Scientist: The target is Kirola, from Asteroideae: MALVGKRVAQIDTKCNRDAFHRLLRYNPYDLCNVAPAHIQGCELHEGEWGAVGSILKWNWLVDGQPQHTKELIEFADENNKSITFRVLEGEIMQIYKRIAANVRADQNGENCLVTWTVEYEKINEDVPDPDSIIDFAYNLTKDIETHHLK
The starting nanobody, numbered sequentially along its chain, is: QVQLVESGGGSVQAGGSLRLSCAASGKNTSLFYMGWFRQAPGKEREGVAALNKKDGSTYYADSVKGRFTVSLDNAKNTVYLQMNSLKPEDTALYYCAASEIYVDGDYFGPRNIYWGQGTQVTVSA

Predicted complex (target, then binder):
Amino acid sequence: MALVGKRVAQIDTKCNRDAFHRLLRYNPYDLCNVAPAHIQGCELHEGEWGAVGSILKWNWLVDGQPQHTKELIEFADENNKSITFRVLEGEIMQIYKRIAANVRADQNGENCLVTWTVEYEKINEDVPDPDSIIDFAYNLTKDIETHHLK
Amino acid sequence: QVQLVESGGGSVQAGGSLRLSCAASGKNTSLFYMGWFRQAPGKEREGVAALNKKDGSTYYADSVKGRFTVSLDNAKNTVYLQMNSLKPEDTALYYCAASEIYVDGDYFGPRNIYWGQGTQVTVSA
């Protein structure tokens, strides 16, 4: 029974690769306008927007449950359009000892392949796999896609 | 939207074979997942076979492994389920499923599933 696990989800989208990464990395404060059903806000707590090592405060909603997290930009790669958010504080830490999400956007013809990787360690074996986080990632991705096609 | 149409169901004696087809139509350039589920009377719907539409990899429920084969004809946008060595416990309404999201390691829990209407398979003792 492994407490440490990983979920990888892939979505073939019509997003612009650069715009997708830019929104998540540099302009995440706009996500409340882009995906208001899922993100209610993002504030800079420490550092600078888009900088590795900065800390963001997120207000978000999953399965009707409000989440208030402080998240470190642990990694970002402009060339690969990849960014990792590591949760430092929040309600989710009551069931996950550690949890982080990487998202990358790869060019796929005229489309964009979005890959979310959620890495986690459960506090115990009774904690379910983070399927709700995968649902959130999918819905967020689709809302971004919808917004960008307007 | 994606429309899924199953065909190929029917009645067969135990030990027999059937081949199900599911044709996908509509705007479907984003589909990553295609699969088969089944529901016997009074039971919950369960996964049978899954296919990653992009790389062709396949996954099976333990109860059908070695007897059933899922395959894809990309030109016809059609997924097949070859069912061999059929048993009475395979009797069920079989549903085609498709999704825009593929989750590695969670082959029968995909999100945002498009469902077909189902095709009946009945296996007599």
């Amino acid at each position: 029974m492994a407490l440490v696990g990983k979920r990888v989800a892939q979505i073939d989208t019509k997003c612009n690769r650069d715009a997708f990464h830019r929104l998540l990395r540099y302009n995440p404060y706009d996500l409340c306008n882009v995906a208001p059903a899922h993100i209610q806000g993002c504030e800079l707590h420490e550092g600078e927007w888009g900088a590795v090592g900065s800390i963001l405060k997120w207000n978000w909603l999953v399965d009707g449950q409000p989440q208030h997290t402080k998240e470190l930009i642990e990694f970002a790669d402009e060339n690969n359009k990849s960014i990792t958010f590591r949760v430092l504080e929040g309600e989710i830490m009551q069931i996950y000892k550690r949890i982080a999400a990487n998202v990358r956007a790869d060019q796929n013809g005229e489309n964009c392949l979005v890959t979310w990787t959620v890495e986690y360690e459960k506090i115990n074996e009774d904690v379910p796999d983070p399927d709700s986080i995968i649902d959130f990632a999918y819905n967020l991705t689709k809302d971004i896609e919808t917004h960008h096609l307007k | 939207q994606v429309q899924l149409v199953e065909s190929g169901g029917g009645s067969v004696q135990a030990g027999g074979s059937l081949r199900l087809s599911c044709a996908a139509s509509g705007k479907n350039t984003s589909l990553f997942y295609m699969g088969w589920f089944r529901q016997a009377p009074g039971k919950e719907r369960e996964g049978v076979a899954a296919l990653n539409k992009k790389d062709g990899s396949t996954y099976y429920a333990d109860s059908v492994k070695g007897r059933f084969t899922v395959s894809l004809d990309n030109a016809k946008n059609t997924v097949y389920l070859q069912m061999n060595s059929l048993k009475p416990e395979d009797t069920a309404l079989y549903y085609c499923a498709a999704s825009e999201i593929y989750v590695d390691g969670d082959y029968f829990g995909p999100r945002n599933i498009y469902w077909g209407q189902g095709t009946q398979v009945t296996v007599s003792a």

Colleague: All structures and binding effects here are computed rather than measured, and may be mistaken.

Scientist: What happens with the binder edits Asp104 to Glu and Ile113 to His, both in CDR3?

Colleague: Predicted binding improves, and this variant becomes the incumbent. Glu104 keeps the backbone hydrogen bond to the target's Val8. His113 packs on the target's Tyr138, where Ile made no steady contact, though the binder's Asn112 leaves that ring and its Arg111 stops packing on the target's Asp135. The new ring contact may help, but neither edit is tested alone.

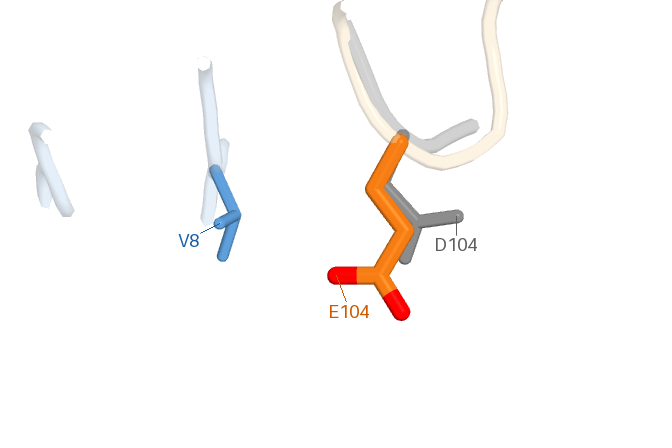
Asp104 to Glu beside the target's Val8, with the old side chain gray, the new one orange and target residues blue. The close-ups each come from a single predicted structure, whose polar contacts are dashed; a bond that most other predictions lack is treated as absent in the text.

Scientist: What about Phe32 to Tyr, in the binder's CDR1?

Colleague: Predicted affinity falls. Both rings pack on the target's strand residues Gln10, Ile11 and Leu113, so the contacts don't explain it. The added hydroxyl may be awkward on this partly hydrophobic patch.

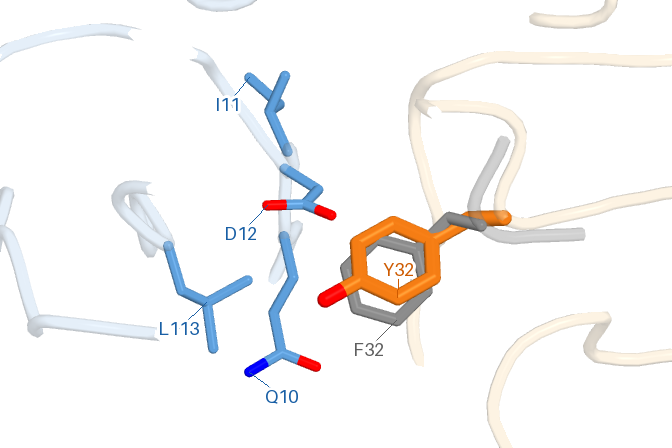
Phe32 to Tyr with the target's Gln10, Ile11, Asp12 and Leu113.

Scientist: And Ile101 to Ser in CDR3?

Colleague: The predicted effect is strongly negative, and no reliable pose emerges. Ile101 packs on the target's Ala9, Ile11 and Tyr138, spanning strand and helix. Small, polar Ser probably cannot replace that hydrophobic anchor.

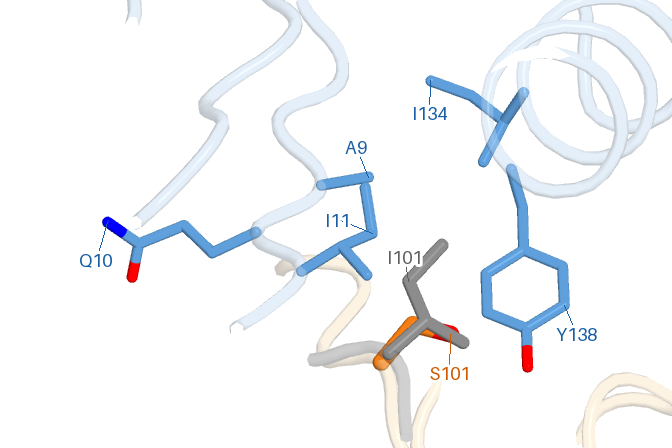
Ile101 to Ser among the target's Ala9, Gln10, Ile11, Ile134 and Tyr138.

Scientist: Suppose we pair Ser30 to Lys in CDR1 with Glu100 to Tyr in CDR3.

Colleague: Predicted binding is greatly reduced, and the binder's placement becomes uncertain. In the incumbent, Ser30 hydrogen-bonds to the target's Asp12 backbone, while Glu100 packs on and hydrogen-bonds to the target's Tyr138 and forms a salt bridge with its Lys142. Tyr lacks the charge for that bridge, but either edit could be responsible.

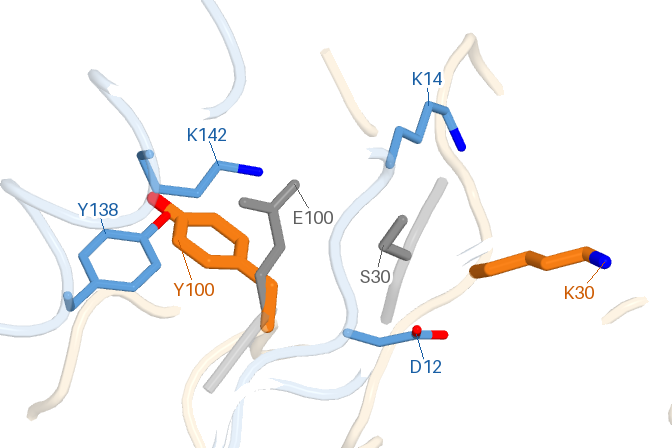
Glu100 to Tyr and Ser30 to Lys, laid onto the incumbent's pose, near the target's Asp12, Lys14, Tyr138 and Lys142.

Scientist: How does Ser30 to Trp fare alongside Tyr102 to Ile in CDR3?

Colleague: The predicted effect is negative. Trp30 only grazes the target's Asp12, losing Ser's hydrogen bond, while Ile102 preserves the backbone bond to the target's Gln10. The binder's Glu100 gains a backbone bond to Asp12 but loses its bond to Tyr138, and Lys54 loses its salt bridge to Asp12. The cost cannot be assigned to one edit.

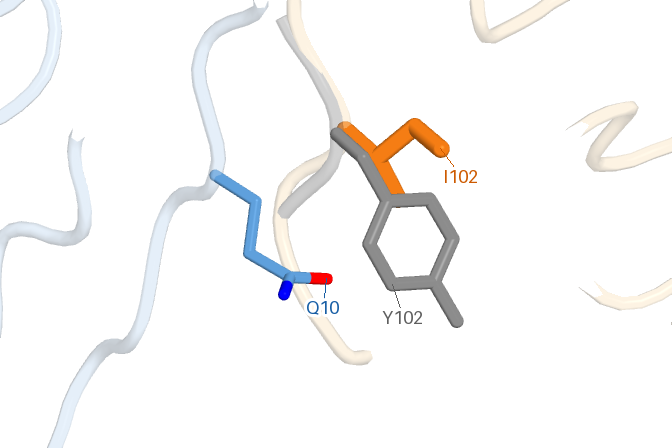
Tyr102 to Ile beside the target's Gln10.

Scientist: What does Gly109 to Arg do in CDR3?

Colleague: Predicted affinity rises, making this the incumbent. Gly had no steady target contact, whereas Arg forms salt bridges with Asp131 and Asp135 on the target's helix. A long, positive side chain plausibly suits that acidic surface. The binder's Arg111 also gains a bridge to the target's loop residue Asp63, and Val103 packs on the target's Ala9.

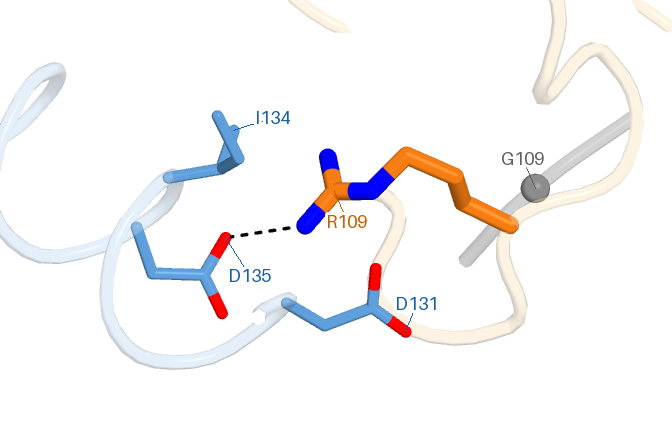
Gly109 to Arg with the target's Asp131, Ile134 and Asp135.

Scientist: With Arg109 in place, what about Glu100 to Gly?

Colleague: Predicted affinity falls sharply. Gly merely brushes the target's Gln10, Ile11 and Tyr138, giving up Glu's hydrogen bond and packing with Tyr138 and its bridge to Lys142. The binder's arginines also rearrange their bridges. The acidic side chain appears important for holding this part of the helix.

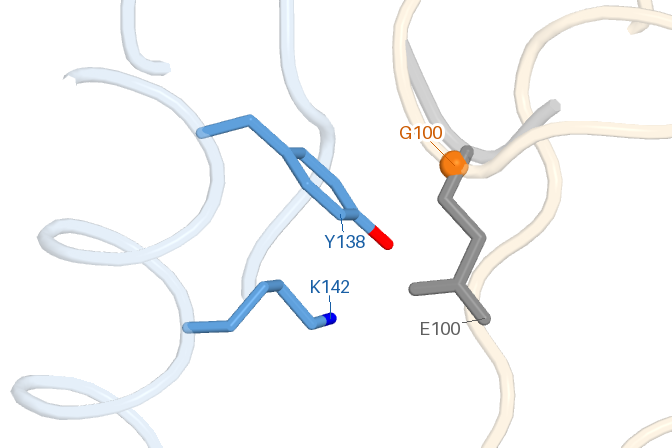
Glu100 to Gly near the target's Tyr138 and Lys142.

Scientist: And Arg111 to Phe, also in CDR3?

Colleague: Predicted binding is reduced. Phe packs on the target's Asp131, Ile134 and Asp135, but Arg's salt bridges to Asp63 and Asp135 disappear. A nonpolar ring seems a poor trade among these carboxylates.

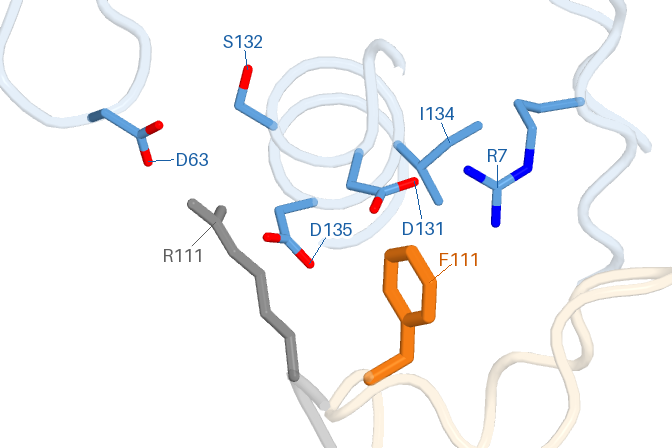
Arg111 to Phe with the target's Asp63, Asp131, Ile134 and Asp135.

Scientist: What if Glu100 to Gly and Arg111 to Phe come together?

Colleague: The predicted effect is negative. Both positions lose their salt bridges, with Phe111 resting on the target's Asp131 and Ile134. The binder's Asn112 replaces His113 against the target's Tyr138. The drop is milder than with Gly100 alone, for no reason the contacts make clear.

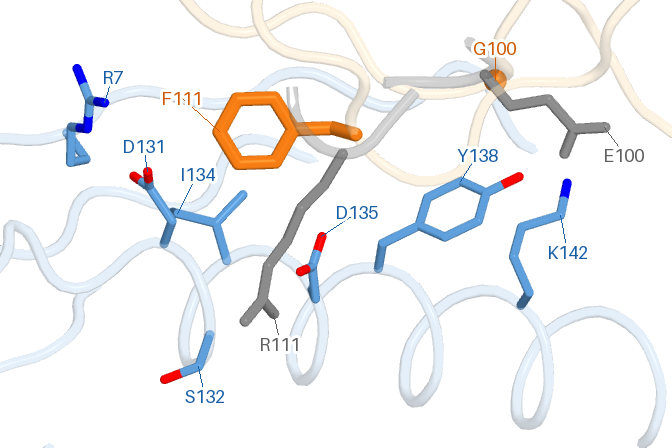
Arg111 to Phe and Glu100 to Gly near the target's Asp131, Ile134, Asp135, Tyr138 and Lys142.

Scientist: How about Lys54 to Val in CDR2, together with Arg111 to Phe?

Colleague: Predicted binding drops steeply. Lys54 packs on the target's Asp12 and forms a salt bridge with it, while Val makes no steady contact. Phe111 again swaps bridges for packing. Since Phe111 alone costs less, the edit at 54 probably adds to the loss.

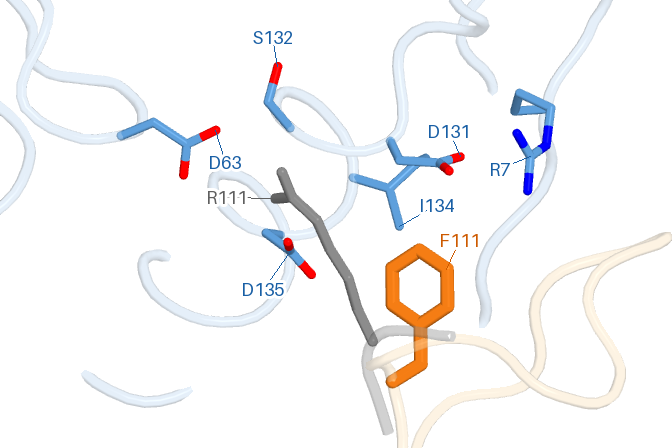
Arg111 to Phe beside the target's Asp63, Asp131, Ile134 and Asp135.

Scientist: What comes of Met34 to Leu in CDR1?

Colleague: Predicted binding is essentially unchanged, so the incumbent stays. Neither side chain makes steady contact with the target, and this conservative swap seems tolerated.

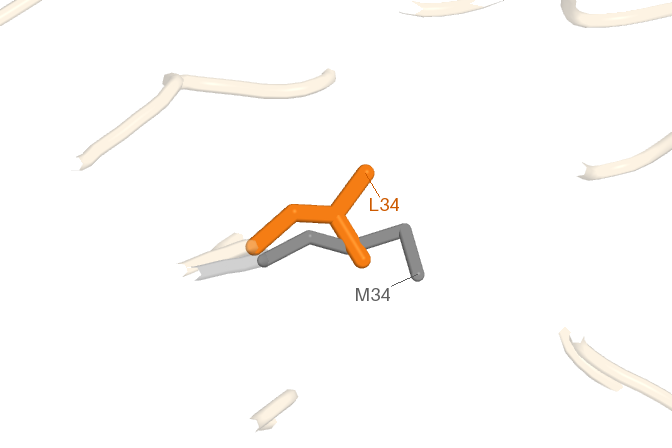
Met34 to Leu, with no target residue close enough to draw.

Scientist: And Lys54 to Val on its own?

Colleague: The predicted effect is strongly negative. Short, uncharged Val loses both the packing and the bridge to the target's Asp12, and the binder's Arg109 also loses its bridge to Asp131. This isolates the edit and suggests that Asp12 needs a positive partner within reach.

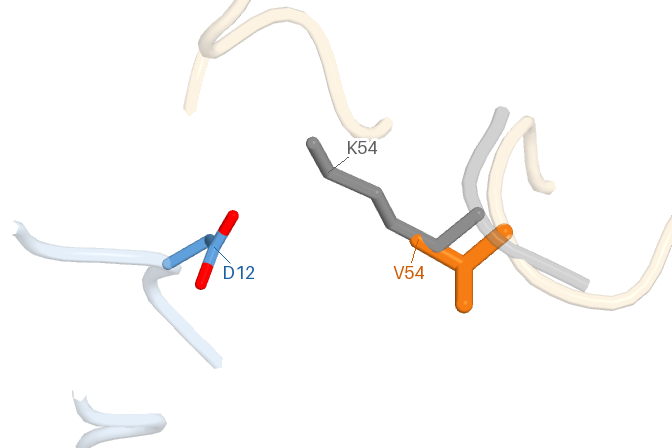
Lys54 to Val beside the target's Asp12.

Scientist: Back in CDR3, what about Glu104 to Phe?

Colleague: Predicted binding improves, and Phe104 joins the incumbent. The backbone bond and packing with the target's Val8 remain, and the ring also packs on its Gln10, although the binder's Val103 leaves Ala9. A backbone bond needs no particular side chain, so the gain probably comes from the ring covering more of the strand.

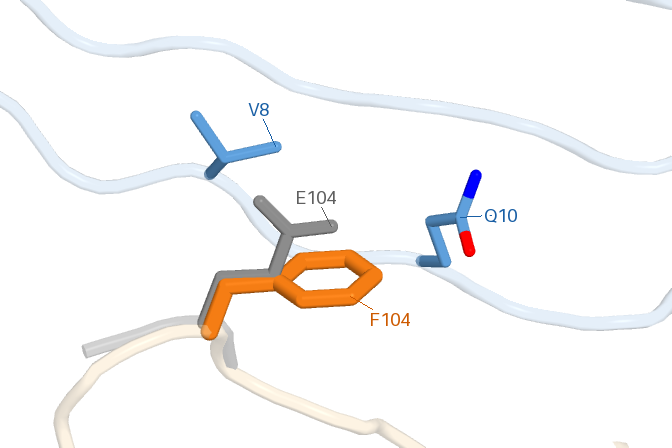
Glu104 to Phe against the target's Val8 and Gln10.

Scientist: How does Arg111 to Phe fare on this incumbent?

Colleague: Predicted affinity falls here too. Packing on the target's Asp131 and Ile134 replaces the bridges to Asp63 and Asp135. The binder's Arg109 also loses its Asp135 bridge and sits near the target's Arg7, where like charges may repel.

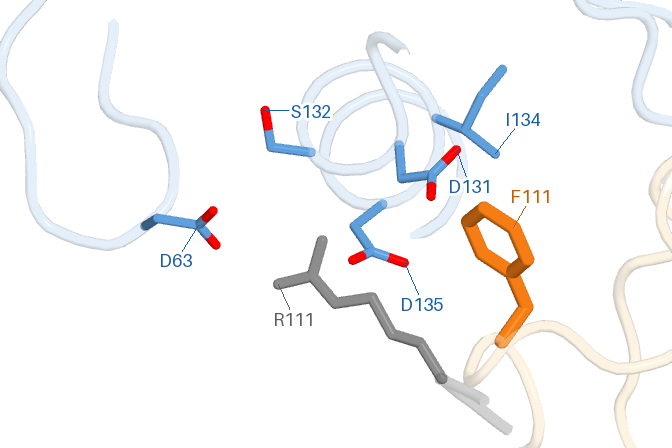
Arg111 to Phe among the target's Asp63, Asp131, Ile134 and Asp135.

Scientist: What about Phe32 to Leu?

Colleague: Predicted binding is reduced. Leu keeps the target's Gln10 and Ile11 but misses Asp12 and Leu113. The binder's Asn52 gains a hydrogen bond to Gln10, while Lys54 trades its Asp12 bridge for a hydrogen bond to the target's Asn108. As Tyr also does worse, Phe's size and nonpolar ring may both matter.

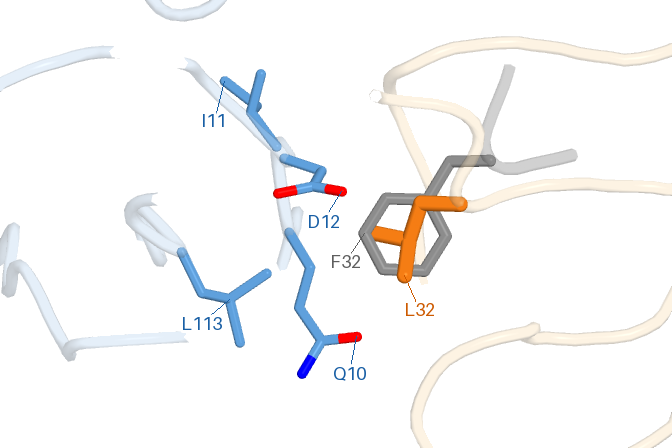
Phe32 to Leu with the target's Gln10, Ile11, Asp12 and Leu113.

Scientist: And Phe32 to Leu combined with Glu100 to Gly?

Colleague: The predicted effect is negative. Leu32 again covers less of the target and Lys54 leaves Asp12, while Gly100 gives up the bonds to Tyr138 and Lys142. The binder's His113 also comes off Tyr138. The contacts don't explain why this costs less than Gly100 alone did earlier.

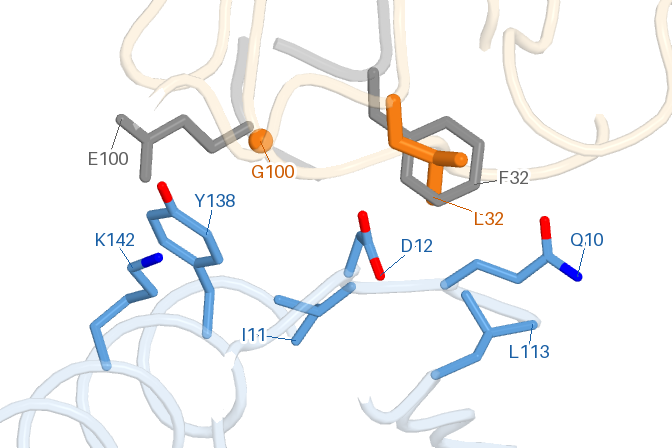
Phe32 to Leu and Glu100 to Gly with the target's Gln10, Ile11, Asp12, Leu113, Tyr138 and Lys142.

Scientist: What does Lys54 to Val do with Phe104 present?

Colleague: Predicted affinity again falls steeply. The contact with the target's Asp12 is lost, and the binder's Glu100 leaves Tyr138 and lies near the target's like-charged Glu145. Losing Lys54 seems to unsettle contacts well beyond its own.

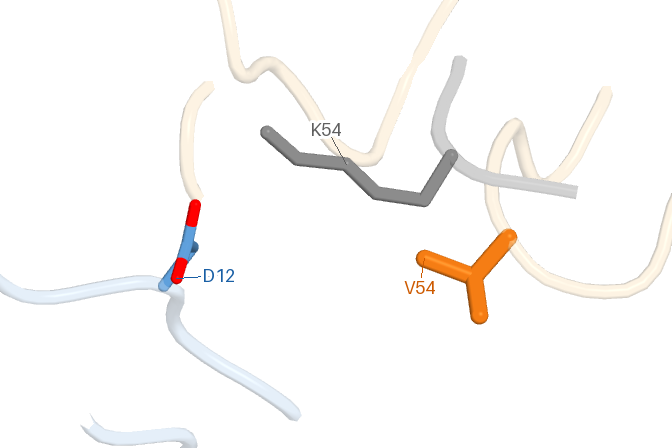
Lys54 to Val next to the target's Asp12.

Scientist: What about Glu100 to Tyr with Tyr102 to Asn?

Colleague: Predicted binding is greatly reduced, with no dependable pose. In the incumbent, Glu100 holds the target's Tyr138 and Lys142, and Tyr102 bonds through its backbone to Gln10. Both variants carrying Tyr100 lack a clear pose, which casts suspicion on it, but each includes another edit.

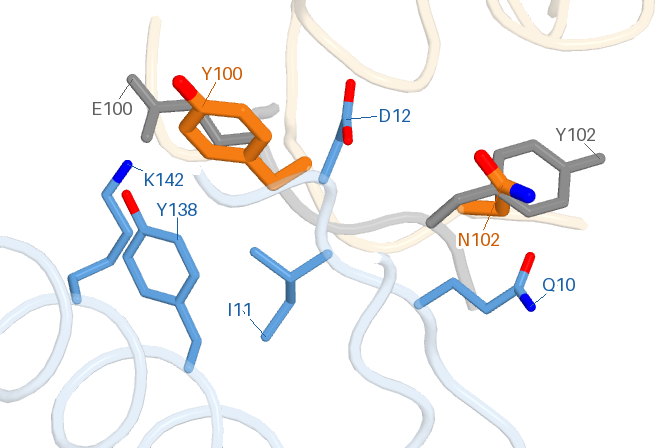
Glu100 to Tyr and Tyr102 to Asn, laid onto the incumbent's pose, with the target's Gln10, Ile11, Asp12, Tyr138 and Lys142.

Scientist: Which design comes out best overall?

Colleague: The incumbent carrying Asp104 to Phe, by way of Glu, along with Gly109 to Arg and Ile113 to His. Its predicted binding is far better than the start's, and its interface is modelled with confidence. Its sequence is: QVQLVESGGGSVQAGGSLRLSCAASGKNTSLFYMGWFRQAPGKEREGVAALNKKDGSTYYADSVKGRFTVSLDNAKNTVYLQMNSLKPEDTALYYCAASEIYVFGDYFRPRNHYWGQGTQVTVSA

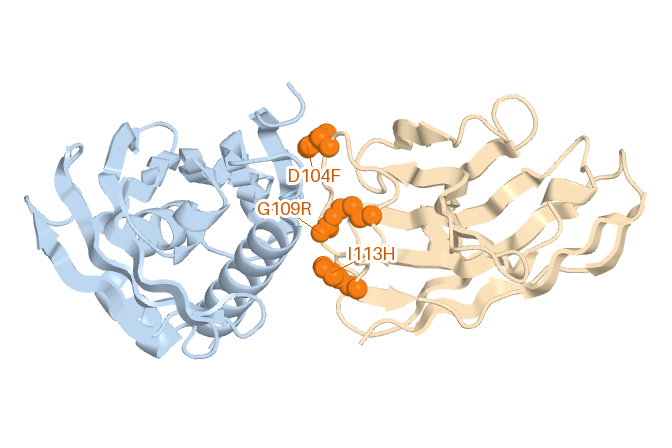
The final complex, with the target pale blue, the binder pale orange and side chains that differ from the start as orange spheres.

Scientist: So what does this target want from a binder?

Colleague: The predictions favor a CDR3 that pairs with the target's strand, through backbone bonds from binder positions 102 and 104 to Gln10 and Val8, while also gripping the helix. They favor nonpolar packing along that strand: Phe at 32, Phe at 104, and Ile at 101, which also reaches the target's Tyr138. His at 113 packs on Tyr138 too, though its own benefit is not isolated.

Around that packing, they favor complementary charges: the binder's Lys54 for the target's Asp12, Glu100 for Lys142 and the Tyr138 hydrogen bond, and Arg109 and Arg111 for the acidic patch of Asp63, Asp131 and Asp135. They argue against a small polar residue at 101, Tyr or Leu at 32, and uncharged replacements at 54, 100 or 111, even where the replacement adds packing.